Client: The target is a hydrogenase maturation protease from Paenibacillaceae: MMRVLVLGIGNRLMRDDGIGLYVVEALQEQFTDEHIRFIVGETDIDYCLNVIEAADKVIIVDAIKSGHIAGEVSLLSLEIFKDQDLGISAHNLHLFHMIPIFYPDVIASVIGIEVHKVDFGLELSEELEKSFDFIVYTVSKHIYAITIL

The starting nanobody, numbered sequentially along its chain, is: DVQLVESGGGLVQAGGSLRVSCAASGRTFSLYLMGWFRQAPGKEREFVAAILARDDKTYYADSVKGRFTISRDSAKNTVYLQMNSLKPEDTAVYYCAAMEKSSLNSRHVRDSFNYWGQGTQVTVSS

This is the structural model for those sequences.
């Protein structure tokens, strides 16, 4: 049975940039599968790299800016973040570039959540707060699909 | 625990400057973030500025960016807000607030800041 890590990353001080953390925290309360670990890594790159070492698959939950509707959830590969022509950005690109270097055998995916506002603020934007439960549900469906493969 | 005491408020003319201070006492070594909020009559309390205790990284609301400067004197456990180019709309009670890192587990701001001062009035006259 593969060891799956669901890793939430982001910055709680920057409004919607915390969305990946809050989603993973909500999922921690729902899942009891011993093969899936839910970890909140925030912006600690060294910690995130350390916890990835024990995983066969890593699913990163992070905020993205791609020009889509706020709250939209996308399943992305790490490969797309190598190509700056795609116009997709995430706050944690340094981690995405380091994972294949440190752990070339780990299967990595990114579940991106489109943000509305990223400035100093401890609360999610109204747009993301209204959609929060649906975002959690949608992310859980992606995790389930990835895990059964 | 932690106590926060603001000082330095007052009346100032538009275009003028004022510095408010927040002295922290108690278990201040556990603080992660200190900042300033303000509340005008009939309005909700709003964020003004914050500073991280670890590395002095600063954050500002858009409405004050470029005019206000937050700074910290770790030896005195004191945070300052230098307010320049003051406008009548800056009139408010200014509250010092602080949080420990453990409080940052909520997506709701009010649950995250556990320490609040009593506030100091800043009045900007035209």
């Amino acid at each position: 049975m593969m060891r799956v890590l669901v890793l939430g990353i982001g910055n709680r001080l920057m409004r919607d940039d915390g969305i990946g953390l809050y989603v993973v925290e909500a999922l921690q309360e729902q899942f009891t599968d011993e093969h899936i670990r839910f970890i909140v890594g925030e912006t600690d790159i060294d910690y995130c790299l350390n916890v990835i070492e024990a995983a066969d698959k890593v699913i990163i939950v992070d905020a993205i800016k791609s020009g889509h509707i706020a709250g939209e959830v996308s399943l992305l590969s790490l490969e797309i973040f190598k190509d700056q022509d795609l116009g997709i950005s995430a706050h944690n690109l340094h981690l995405f570039h380091m994972i294949p270097i440190f752990y070339p055998d780990v299967i990595a995916s990114v579940i991106g959540i489109e943000v509305h506002k990223v400035d100093f603020g401890l609360e999610l934007s109204e747009e993301l707060e209204k959609s929060f439960d649906f975002i959690v549900y949608t992310v859980s469906k992606h995790i389930y699909a990835i895990t059964i493969l | 625990d932690v106590q926060l005491v603001e000082s330095g408020g007052g009346l100032v003319q538009a275009g003028g400057s004022l510095r408010v201070s927040c002295a922290a006492s108690g278990r201040t070594f556990s603080l992660y973030l200190m900042g300033w909020f303000r509340q005008a009559p009939g309005k909700e309390r709003e964020f003004v500025a914050a500073i991280l205790a670890r590395d002095d990284k600063t954050y500002y609301a858009d409405s004050v960016k470029g005019r206000f400067t937050i700074s910290r004197d770790s030896a005195k456990n004191t945070v300052y807000l230098q307010m320049n180019s003051l406008k009548p709309e800056d009139t408010a009670v200014y509250y010092c607030a602080a949080m420990e890192k453990s409080s940052l587990n909520s997506r709701h701001v009010r649950d995250s800041f556990n320490y609040w001062g009593q506030g100091t009035q800043v009045t900007v006259s035209s």

Consultant: The structures and binding effects here are all computed rather than measured, so they may be mistaken.

Client: I only have budget for variants that improve binding. Does N to D at position 114 of the binder qualify?

Consultant: It qualifies; predicted binding goes up. The starting design has no reliable pose, and D114, in CDR3, makes no lasting contact with the target, so contacts don't explain the gain. This variant becomes the current lead.

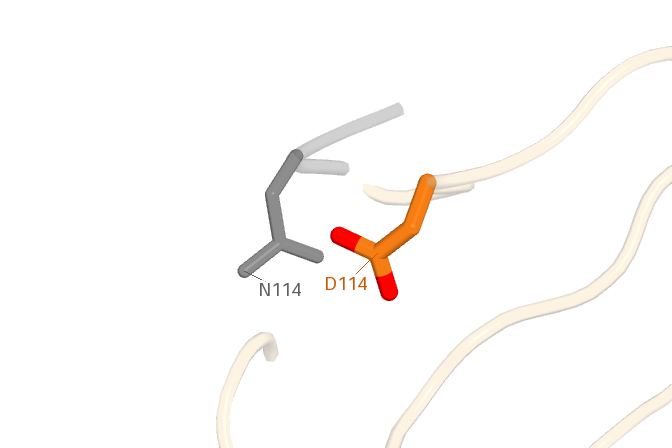
N to D at position 114, with the old side chain gray and the new one orange; target residues, otherwise blue, are too distant to appear. Here and below, any dashes link polar atoms that lie close in one sampled model; the text counts only contacts that most of the models share.

Client: Is the variant with L to M at position 52 a stronger or weaker binder than the current lead?

Consultant: Neither; it is predicted to be about on par. In CDR2, leucine and methionine both just graze target L13, and their similar size and greasiness may make them interchangeable here. L52 stays.

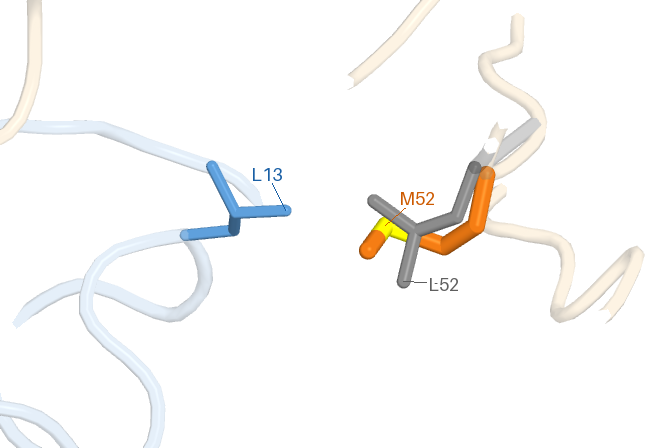
L to M at position 52, beside target L13.

Client: How does N to Q at position 105 fare against the current lead?

Consultant: It fares worse in the predictions. N105, in CDR3, lightly touches target R12 and E25, while the glutamine variant can't be placed reliably. The amide is the same, so the extra length may be the trouble. We keep N105.

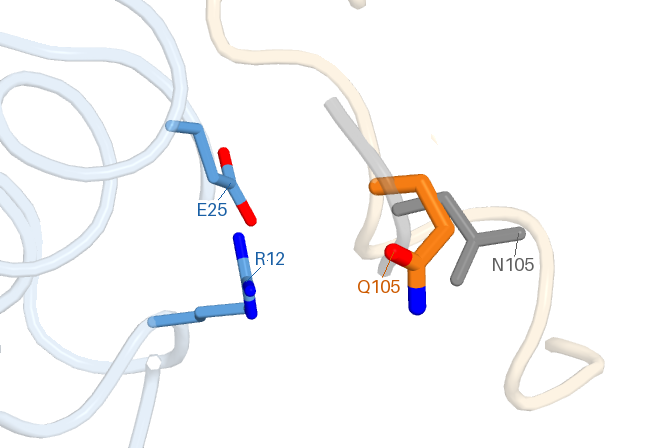
N to Q at position 105, with target R12 and E25.

Client: What's the likely effect of H to R at position 108?

Consultant: Likely a gain in binding. This CDR3 residue goes from brushing target E129 to brushing target L122 and E123. A long, positive side chain plausibly suits that acidic neighborhood, although it forms no salt bridge in this round. R108 is carried forward.

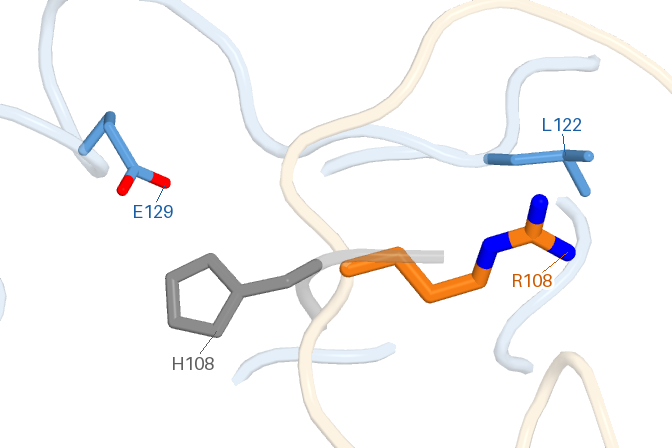
H to R at position 108, with target L122 and E129.

Client: Does L to Y at position 52 earn a place in my budget?

Consultant: It doesn't; predicted binding drops sharply. Leucine sits at the edge of target L13, and with tyrosine the binder has no dependable pose. Since methionine is tolerated, I suspect a wide, rigid ring doesn't fit. The current lead stands.

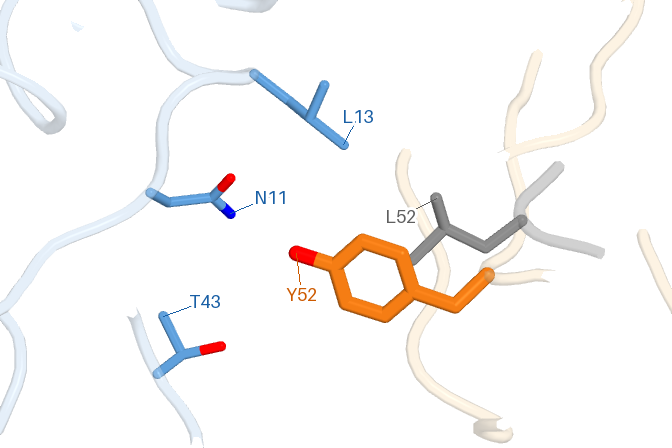
L to Y at position 52, with target N11, L13 and T43.

Client: Take L to F at position 52 together with R to Q at position 107. Stronger or weaker?

Consultant: Much weaker, by prediction. L52 only skims target L13, but R107 in CDR3 lies against target Y22 and F132 and forms a salt bridge with target E129, all on helices. The variant has no convincing pose. Glutamine gives up charge and reach, and phenylalanine puts a ring at 52 again, so either could be responsible. Neither is kept.

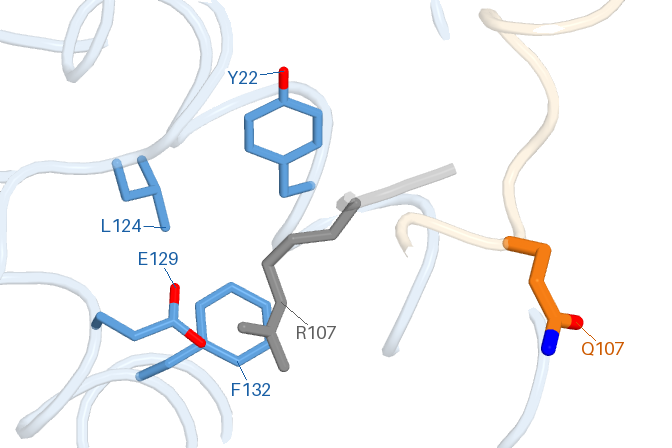
R to Q at position 107, laid onto the earlier design's pose, with target Y22, L124, E129 and F132.

Client: Briefly, how does A to L at position 53 plus V to T at position 109 fare?

Consultant: It is predicted to fare better. Position 53, in CDR2, has no consistent target contact before or after. Position 109, in CDR3, gains a light touch on target E123, where a hydroxyl may be more welcome than a methyl. The mutations arrive together, so I can't credit either alone. Both join the current lead.

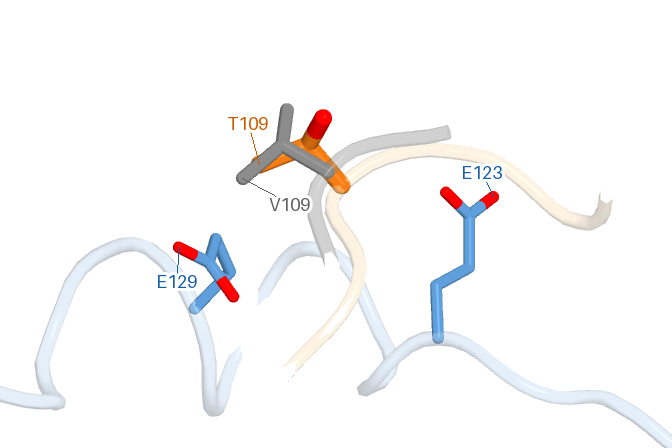
V to T at position 109, with target E123 and E129.

Client: What should I expect from D to G at position 111?

Consultant: Likely no real change in binding. D111, in CDR3, hydrogen-bonds to the backbone of target L122 and E123, whereas glycine holds on to nothing. The binder also loses the K101 salt bridge to target E42, the L104 backbone hydrogen bond to target R12, and R108's packing against target L122. Removing a negative charge near target E123 may compensate, but the contacts don't really explain the tie. D111 stays.

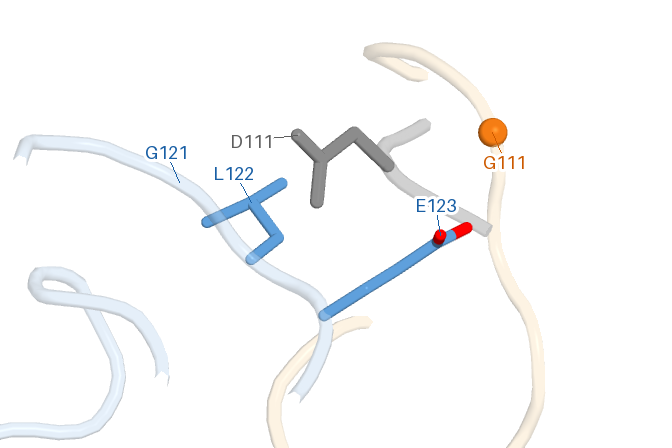
D to G at position 111, with target G121, L122 and E123.

Client: Does D to E at position 111 qualify for my budget?

Consultant: It doesn't; computed binding is flat. Glutamate keeps the charge but trades the backbone hydrogen bonds for glancing contact with target L122 and E123. Along with the glycine round, this suggests those bonds bring little net benefit at this stage. We keep aspartate.

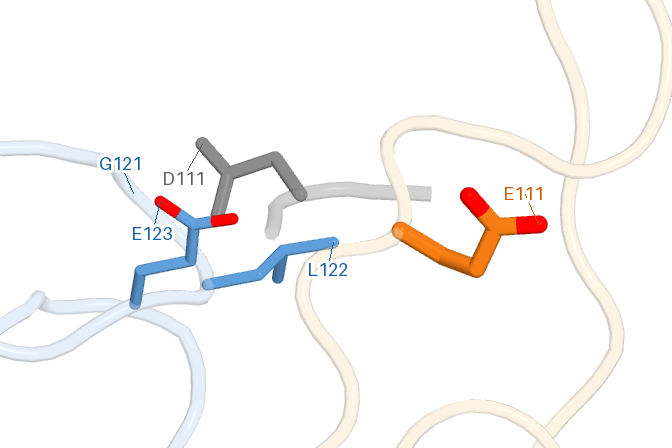
D to E at position 111, with target G121, L122 and E123.

Client: Is L to K at position 33 with S to F at position 112 stronger or weaker than the current lead?

Consultant: Far weaker, as modelled. L33, in CDR1, nestles against target L13 and F120, while S112, in CDR3, just reaches target L122. With both mutated, no trustworthy pose emerges. Burying a charge in that hydrophobic patch could be costly, and phenylalanine could crowd the loop, but this round can't separate them. Both are dropped.

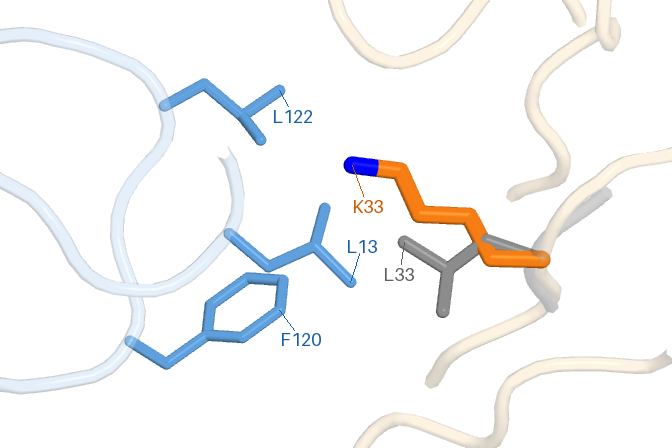
L to K at position 33, laid onto the earlier design's pose, with target L13, F120 and L122.

Client: Could you describe how F to M at position 113 fares?

Consultant: About equally, in the predictions. F113, in CDR3, rests on target F120 and L122, and methionine retains only F120. Meanwhile, binder R108 stops packing against target L122 and gains a salt bridge with target E129, which may balance the loss. F113 remains.

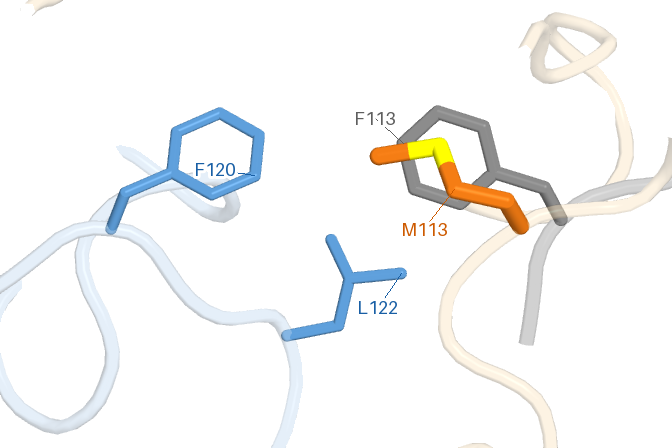
F to M at position 113, with target F120 and L122.

Client: What's the likely effect of L to Y at position 33 with A to V at position 50?

Consultant: Likely a large loss in binding. L33 sits against target L13 and F120, and A50, in CDR2, meets that same F120. The variant has no reliable pose. Both mutations add bulk around one target ring and may overfill a snug site, though neither is tested alone. The current lead is unchanged.

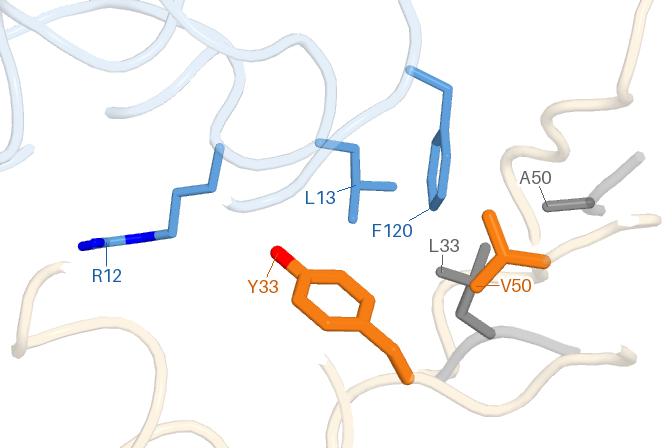
L to Y at position 33 and A to V at position 50, with target R12, L13 and F120.

Client: Is R to Y at position 108 worth my budget?

Consultant: It isn't; predicted binding goes down. In the current lead, R108 leans on target L122, while tyrosine finds no stable contact. Arginine beats both histidine and tyrosine here, which suggests that flexible reach, positive charge or both are useful. R108 stays.

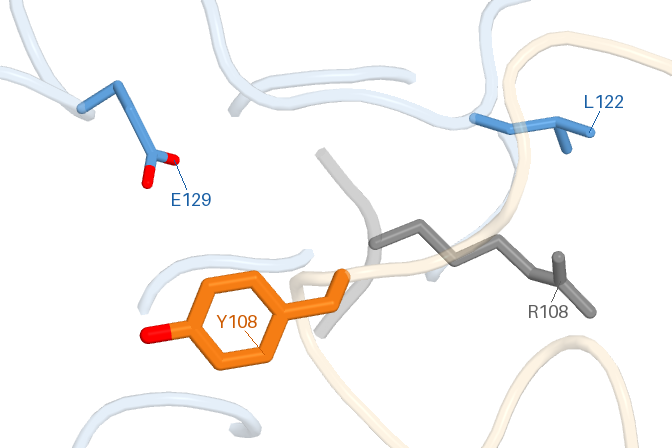
R to Y at position 108, with target L122 and E129.

Client: Does L to V at position 52 make a stronger or weaker binder?

Consultant: Stronger, according to the predictions. By now L52 packs against target L13, and valine only grazes it, so added contact isn't the explanation. With methionine neutral and both aromatic variants far worse, I infer that a compact side chain lets its neighbors settle more comfortably. V52 enters the current lead.

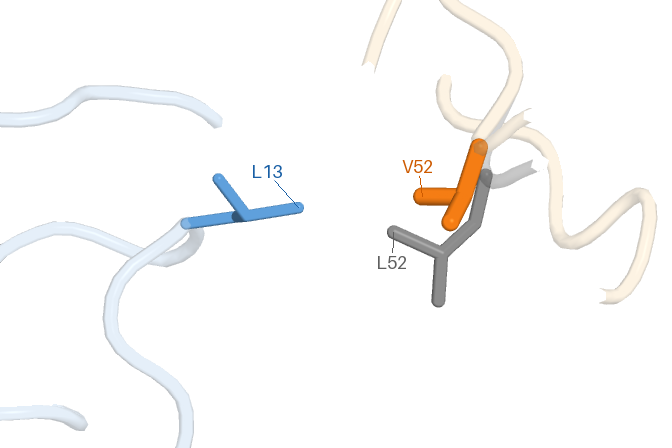
L to V at position 52, beside target L13.

Client: How does Y to K at position 32 compare?

Consultant: It is predicted to fare far worse. Y32, in CDR1, makes only faint contact with target L13, and lysine makes none that persists. That hardly accounts for so large a loss. The ring may support the binder's own loops, or the charge may be unwelcome. We keep Y32.

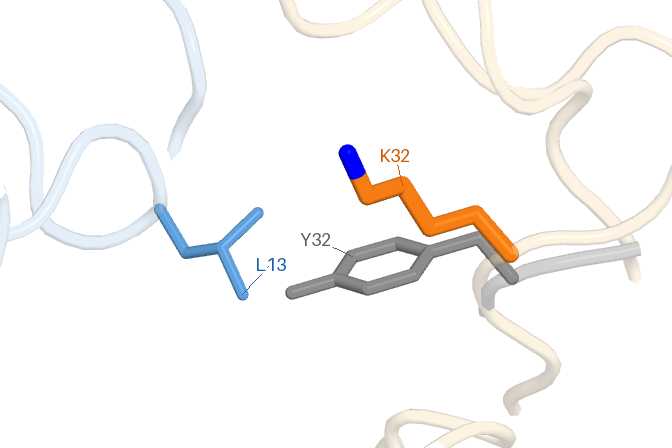
Y to K at position 32, beside target L13.

Client: What's the likely effect of T to N at position 109?

Consultant: Likely no real change. Threonine brushes target E123, and asparagine brushes both that residue and target L122. Either small polar side chain seems adequate at this fringe of the interface. T109 stays.

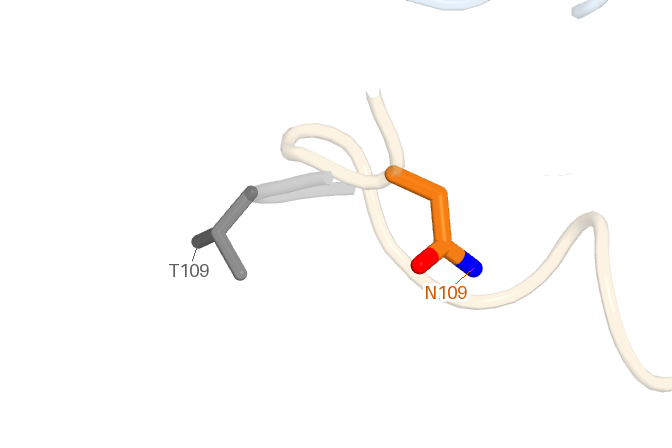
T to N at position 109, with the old binder laid onto the new pose and no target residue near enough to draw.

Client: On the same budget rule, does R to D at position 110 qualify?

Consultant: It qualifies; modelled binding goes up. In CDR3, arginine lightly touches target E123, and aspartate lightly touches target L122 and E123. The clearer change is next door, where binder D111 gains a salt bridge with target R15 and regains its hydrogen bonds to the backbone of target L122 and E123, which the current lead lacks going into this round. The charge reversal may help indirectly, by repositioning the loop. D110 is kept.

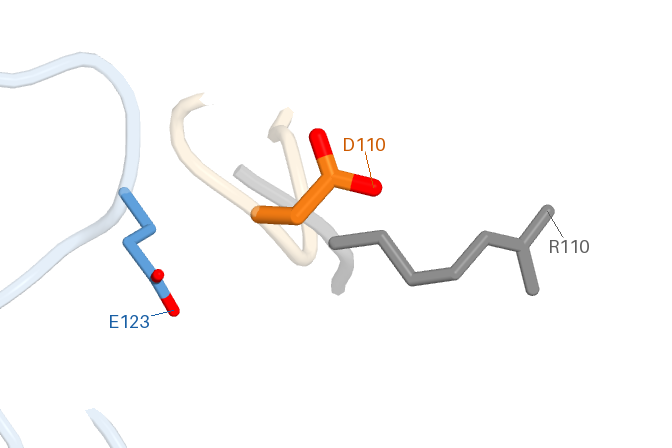
R to D at position 110, with target E123.

Client: Which design comes out best overall?

Consultant: The one from that last round: DVQLVESGGGLVQAGGSLRVSCAASGRTFSLYLMGWFRQAPGKEREFVAAIVLRDDKTYYADSVKGRFTISRDSAKNTVYLQMNSLKPEDTAVYYCAAMEKSSLNSRRTDDSFDYWGQGTQVTVSS

It carries L to V at position 52, A to L at position 53, H to R at position 108, V to T at position 109, R to D at position 110 and N to D at position 114. It is predicted to bind far better than the start, and its interface is modelled with confidence.

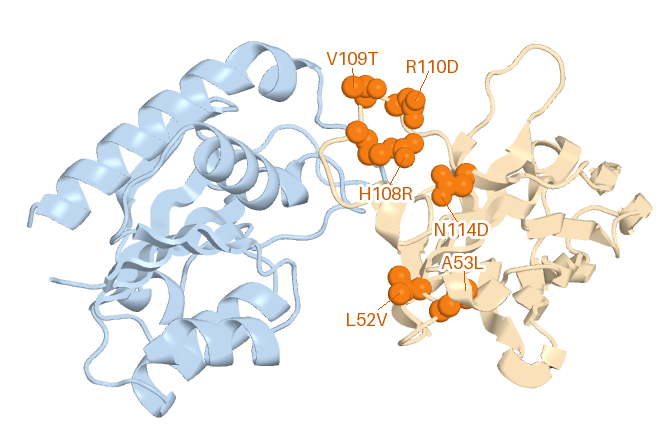
The whole final complex, with the target pale blue, the binder pale orange and side chains that differ from the start as orange spheres.

Client: So what does this target want from a binder?

Consultant: The predictions favor a close hydrophobic fit over target loop residues L13, F120 and L122. Binder L33 and L104 cover L13; framework F47, A50 and F113 meet F120; and M99, L104, R108 and F113 lie against L122. Binder Y59, in CDR2, packs against target L13, M14 and F120 while hydrogen-bonding to target N11.

Around that patch, they favor complementary charges: binder K101 with target E42, binder D111 with target R15, and binder R107 with target E129, its long side chain also resting on target Y22 and F132. Backbone hydrogen bonds link binder L104 to target R12 and binder D111 to target L122 and E123. Many of these positions are never mutated alone, so their importance is inferred from the modelled structure.

Among the binder's alternatives, the predictions prefer compact valine at 52, arginine at 108 and aspartate at 110 and 114, with Y32 and N105 left in place. They argue against aromatic rings at 52, tyrosine at 108, lysine at 32 and glutamine at 105. More tentatively, since the evidence comes from paired mutations, they disfavor charge or bulk at 33, extra bulk at 50 or 112, and giving up the arginine at 107.